# Reading a minibinder interface, one mutant at a time

The binder covers a mostly helical surface on a pentapeptide repeat-containing protein from Streptomyces. One stretch mixes acidic side chains with leucines, and a neighboring segment presents a hydrophobic patch of leucine and isoleucine. The 86-residue minibinder meets this surface with its helices 3 and 4.

Target sequence: MASNQPVSPSAGTPSDSSAGSGHPDSTGERTLDALELSDRAVARLGDALAALGITLPSLSIDLLSCSRPLGPRPLVELGRCNLETAAALTAALRRAAAQG

Starting binder: MSLEEALRRMRRIIEEIPEGLEEDDEAMREIRRLLAIAVRAARGTSLAARVTVINNSFNLYLLSKKKKPEKARGIFRILFRNIKAL

Every structure and change in binding described here is computed, and none is measured. Each mutant is compared with the parent sequence, meaning the best design so far. Replacements are always in the binder, and target residues are identified as such.

## 1. S57R

For the S57R mutant, we'd expect binding far weaker than the parent sequence's. S57, on helix 3, just brushes target T31, L32 and L35. With arginine, the binder cannot be placed reliably, perhaps because a long, charged side chain fits poorly against these leucines.

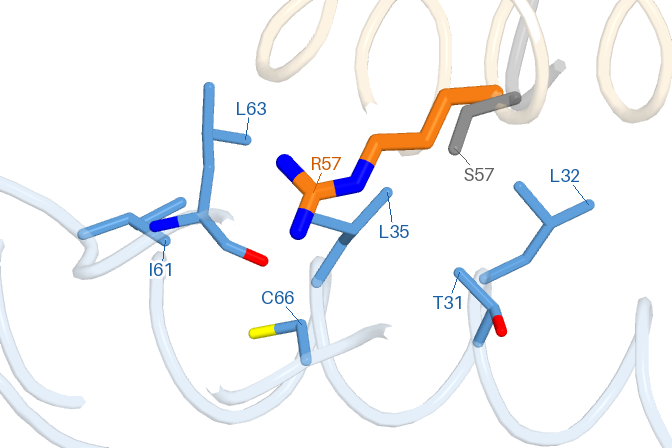
S57R overlaid on the parent's pose near target T31, L32 and L35, with the old side chain gray, the new one orange and target residues blue. Each close-up shows one of several predicted models, with close polar atoms joined by dashes; a bond that most other predictions lack is treated as absent in the text.

## 2. R81E and N82R

For R81E with N82R, the prediction is weakened binding. On the parent's helix 4, R81 forms a salt bridge with target D39, and N82 rests against target L63. The mutant's pose is uncertain. Glutamate could repel D39, but either replacement may be responsible.

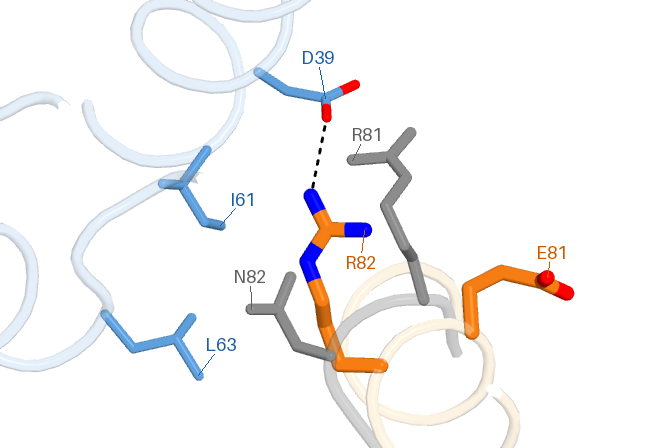
R81E and N82R beside target D39, I61 and L63.

## 3. I78T

Next comes I78T, which is predicted to reduce binding. I78, on helix 4, lies against target L35, E36 and D39. Threonine keeps the branching but is smaller and more polar, so it plausibly covers L35 less well. No dependable pose emerges to confirm this.

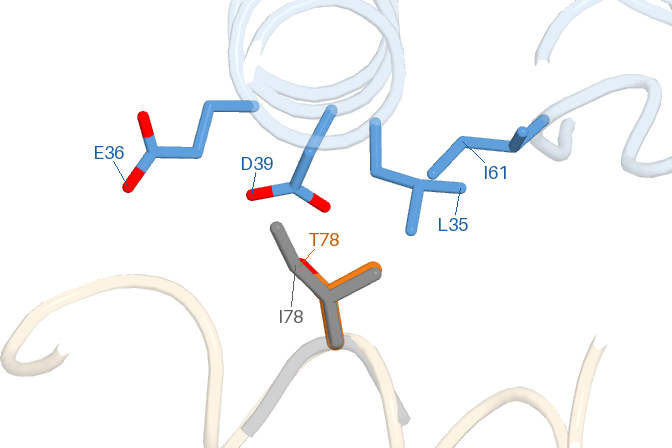
I78T overlaid on the parent's pose near target L35, E36, D39 and I61.

## 4. N82Q

N82Q probably makes a better binder, according to the prediction. Asparagine at this helix 4 site contacts target L63, whereas glutamine also reaches target I61. Its extra methylene seems to extend coverage of the hydrophobic patch without adding charge. Q82 joins the parent sequence.

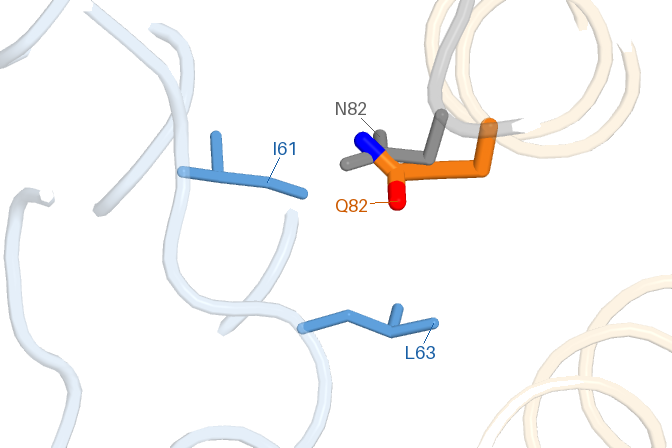
N82Q beside target I61 and L63.

## 5. L63R and G74R

Judged against the parent sequence, L63R with G74R confers improved predicted binding. Neither original residue touches the target consistently. Now R63, on helix 3, grazes target D25, and R74, on helix 4, forms a salt bridge with target E36. Binder K71 also gains bridges to target E29 and E36.

Positive charge appears to suit this acidic stretch, although the pair does not separate the two contributions. Both replacements are carried forward.

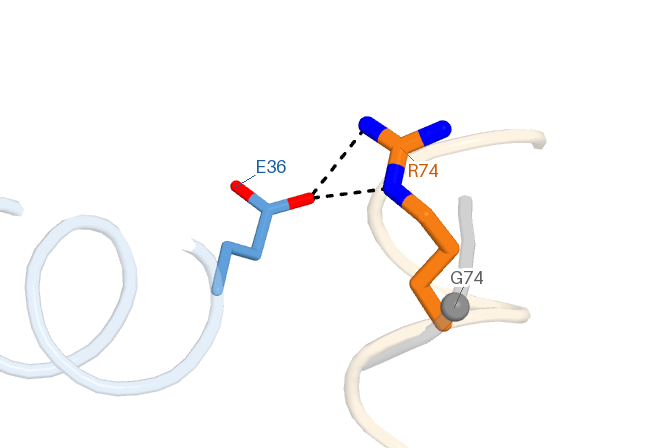
G74R beside target E36.

## 6. S57M and K71E

With S57M and K71E together, we'd expect much weaker binding. In the parent, S57 skims target T31, L32 and L35, while K71, on helix 4, pairs with target E29, D33 and E36. The mutant has no reliable pose. Glutamate among these acids should be repelled, and methionine may add crowding, but the effects cannot be separated.

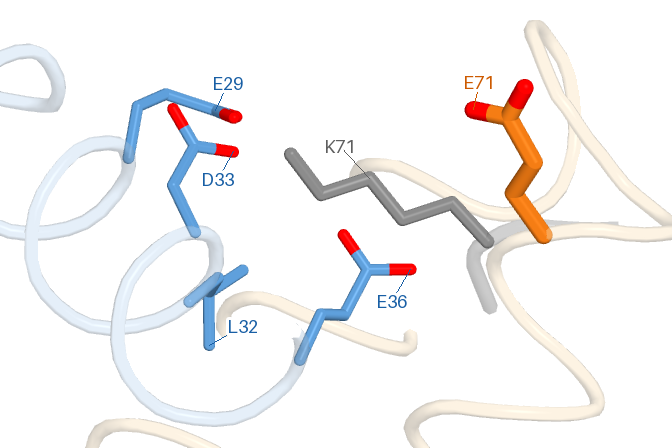
K71E overlaid on the parent's pose near target E29, L32, D33 and E36.

## 7. R74Q

The computed call for R74Q is weakened binding. Neutral glutamine only brushes target E36 and D39, giving up arginine's salt bridge to E36. Binder K71 also loses its bridge to target E29. This single replacement suggests that charge at position 74 matters.

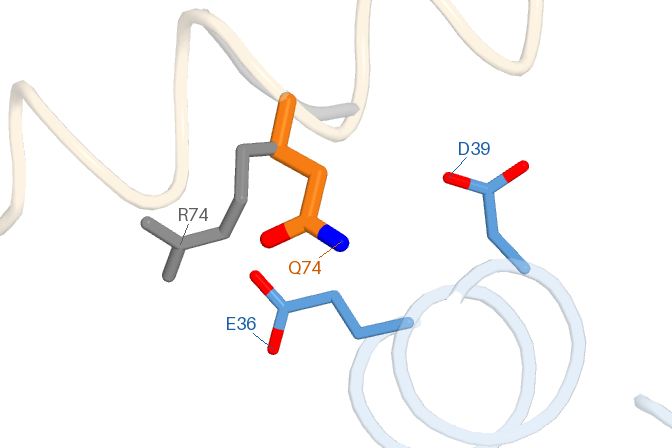
R74Q beside target E36 and D39.

## 8. K71R and R74K

Turning to K71R with R74K, we find little predicted change in binding, so the parent sequence stays. R71 preserves the bridges to target E29, D33 and E36, while K74 makes only glancing contact with E36. Both sites remain positive, which may be what this surface chiefly needs.

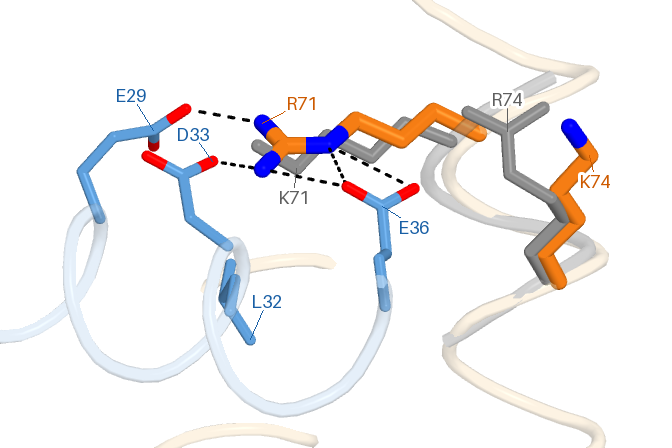
K71R and R74K near target E29, L32, D33 and E36.

## 9. R50F and S57W

R50F with S57W is expected to make a far worse binder. On the parent's helix 3, R50 leans on target L63 and L64, and S57 lightly meets target T31, L32 and L35. The mutant cannot be positioned with confidence. Tryptophan's bulk is a reasonable suspect given S57R, though phenylalanine could contribute.

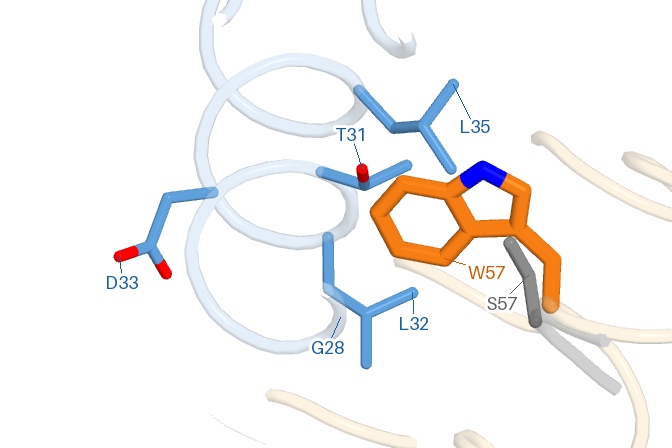
S57W overlaid on the parent's pose near target G28, T31, L32 and L35.

## 10. R63L and Q82K

Relative to the parent sequence, R63L with Q82K confers diminished predicted binding. Restoring leucine at binder position 63 removes a faint contact with target D25. K82 keeps contact with target I61 and hydrogen-bonds to its backbone, but leaves target L63. Either loss might outweigh the new hydrogen bond.

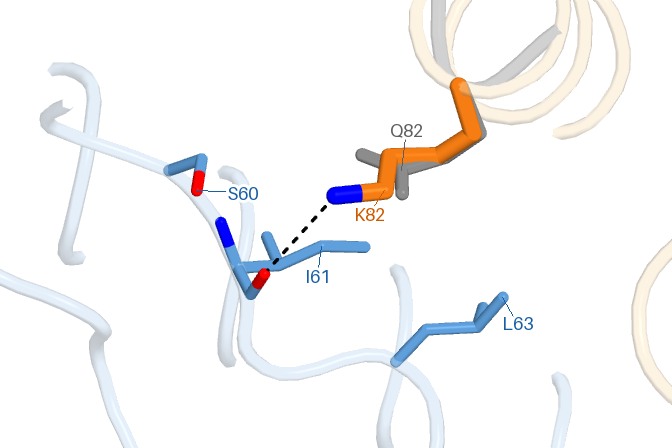
Q82K near target S60, I61 and L63, with the parent overlaid on the mutant's pose.

## 11. I78L

For I78L, we'd expect weaker binding than the parent sequence's. Leucine retains contact with target L35 and D39 and adds target I61, but binder I75 loses its packing against target L32. These side chains are isomers, so branching, and its effect on neighbors, appears to matter here.

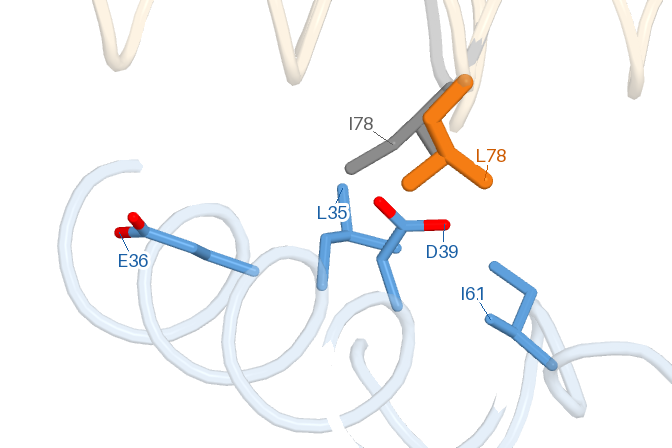
I78L beside target L35, E36, D39 and I61.

## 12. V53A

The prediction for V53A is weakened binding. Valine, on helix 3, touches target L63 and S67, and alanine keeps only L63. Binder R50 and Q82 also lose contact with that leucine, and K71 loses its bridge to target E36. Valine's bulk may help seat the wider interface.

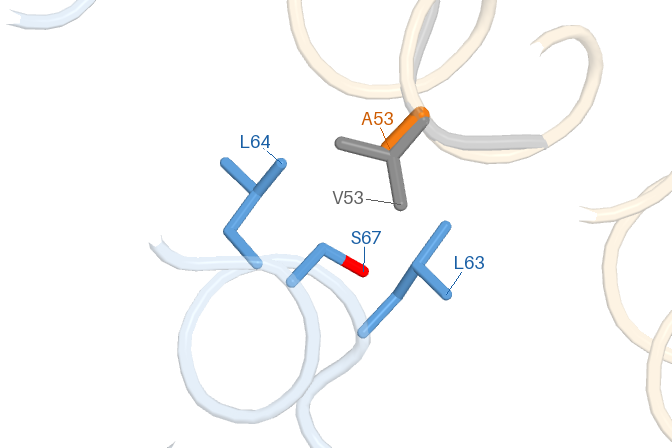
V53A near target L63, L64 and S67, with the parent overlaid on the mutant's pose.

## 13. A49V

Next is A49V, predicted to reduce binding sharply. A49, on helix 3, sits against target L64, and the valine mutant yields no trustworthy pose. The likely reading is that alanine already fills the available space, leaving no room for a branched side chain.

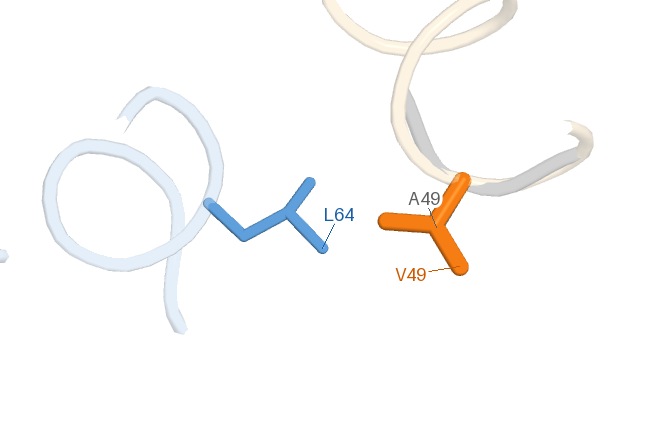
A49V overlaid on the parent's pose beside target L64.

## 14. Y61W and R81K

Y61W with R81K is probably neutral, by prediction, and is not carried forward. On helix 3, tryptophan touches target L32 more lightly than tyrosine does. K81 preserves the salt bridge to target D39, although binder K71 loses its bridge to target E36. Both replacements conserve side-chain character, which may explain the tolerance.

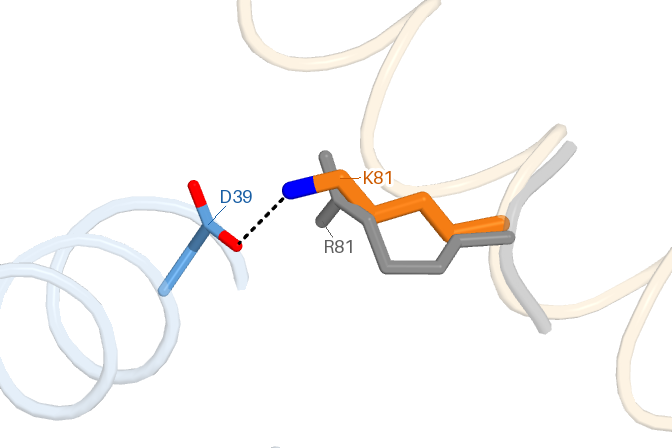
R81K beside target D39.

## 15. Y61A

Judged against the parent sequence, Y61A confers greatly improved predicted binding. Tyrosine presses against target L32, which alanine scarcely reaches. Meanwhile, binder L60 gains contact with target E29, and binder R63 forms a salt bridge with target D25.

Removing the ring may let helix 3 settle more favorably, a relief that bulky tryptophan would not offer. A residue can thus touch the target and still be a liability. A61 enters the parent sequence.

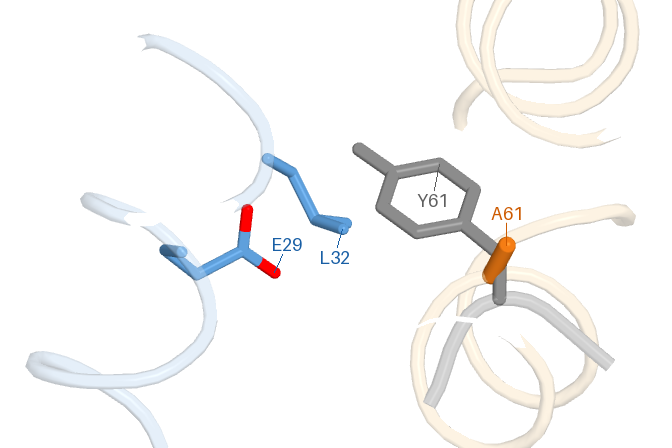
Y61A near target E29 and L32.

## 16. R50V

For R50V, we'd expect binding on par with the parent sequence, which keeps R50. Both side chains lie against target L63 and L64. Arginine therefore probably contributes through its hydrocarbon stem, a role that valine can also fill.

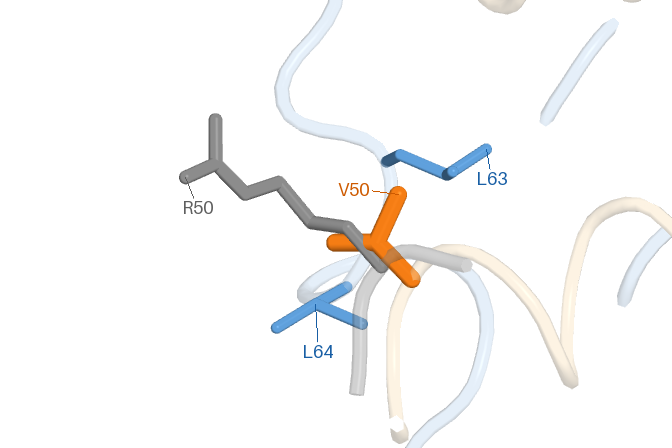
R50V beside target L63 and L64.

## 17. S57F

The computed call for S57F is weakened binding. Phenylalanine makes firm contact with target T31, L32 and L35, which serine only skims, and reaches target L63, C66 and S67. Binder V53 and K68 gain contacts too. However, binder R50 leaves target L63 and L64, and binder L60 leaves target E29. The ring may shift the helix at its neighbors' expense, consistent with the other large residues tried here.

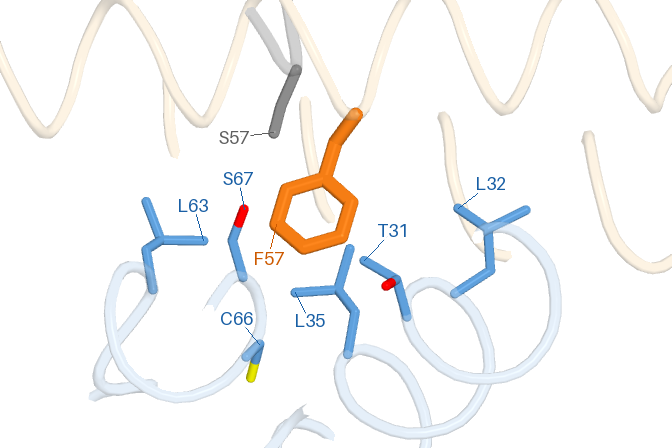
S57F among target T31, L32, L35, L63, C66 and S67.

## 18. R74K

Taken alone, R74K is predicted to do little to binding, and R74 stays. The salt bridge to target E36 dwindles to a slight touch. Since glutamine also loses this bridge and fares worse, positive charge nearby seems more important than the precise pairing.

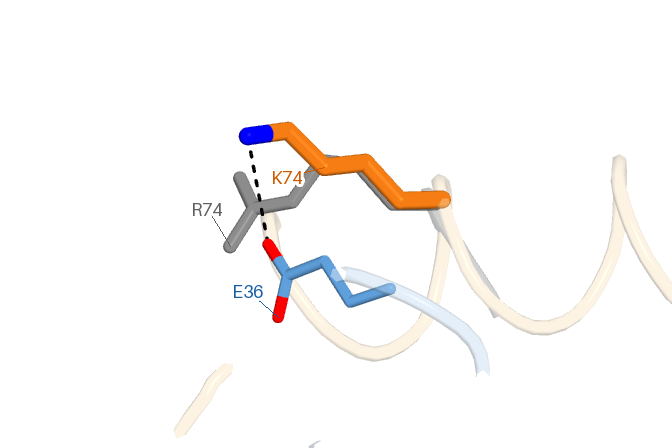
R74K beside target E36.

## 19. L60K and I75K

L60K with I75K is expected to make a far worse binder. K60, on helix 3, keeps leucine's contacts with target G28, E29 and L32 and adds target D25. On helix 4, I75 rests on target L32 and E36. K75 still touches L32, hydrogen-bonds to its backbone and bridges to target D33 and E36, while binder K71 loses E36. Burying charge around a leucine may cost more than these bonds repay, though neither replacement is tested alone.

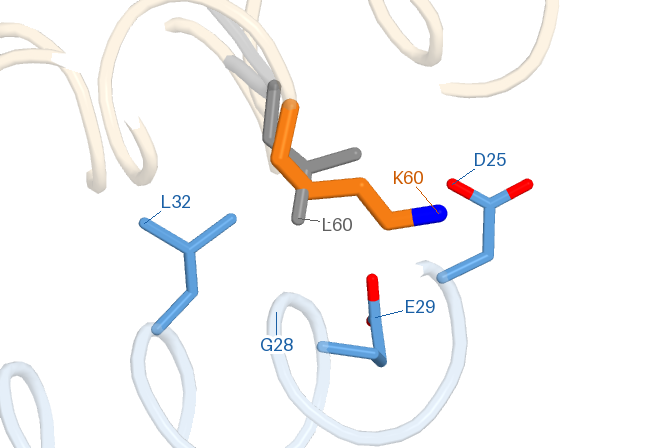
L60K near target D25, G28, E29 and L32.

## What this target wants from a binder

The best design is mutant 15, carrying Y61A, L63R, G74R and N82Q. It is predicted to bind far better than the start, with a confidently modelled interface.

Final binder: MSLEEALRRMRRIIEEIPEGLEEDDEAMREIRRLLAIAVRAARGTSLAARVTVINNSFNLALRSKKKKPEKARRIFRILFRQIKAL

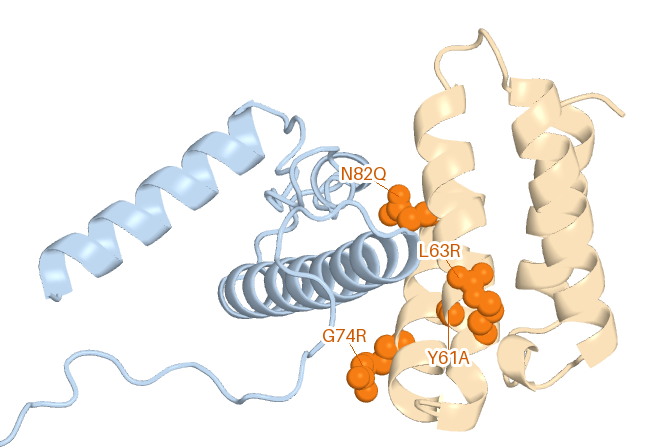
The final complex, with the target pale blue, the binder pale orange and side chains that differ from the start as orange spheres.

The predictions favor hydrophobic side chains of the right shape: binder L60 and I75 around target L32, I78 against target L35, and V53 against target L63. Binder I54 also touches that leucine but is untested. Glutamine suits position 82, spanning target I61 and L63, while position 50 accepts arginine or valine.

They also favor positive charge facing the acids, with binder R63 near target D25, K71 near target E29, D33 and E36, R74 near target E36, and R81 near target D39. Lysine and arginine appear interchangeable at 74 and, on evidence from paired replacements, at 71 and 81.

Finally, they favor small residues on helix 3: alanine at 49 and 61, and serine at 57. The changes to avoid are added bulk at those sites, trimming V53 and reshaping I78. The paired replacements also caution against acids at 71 or 81 and positive charge at 60, 75 or 82.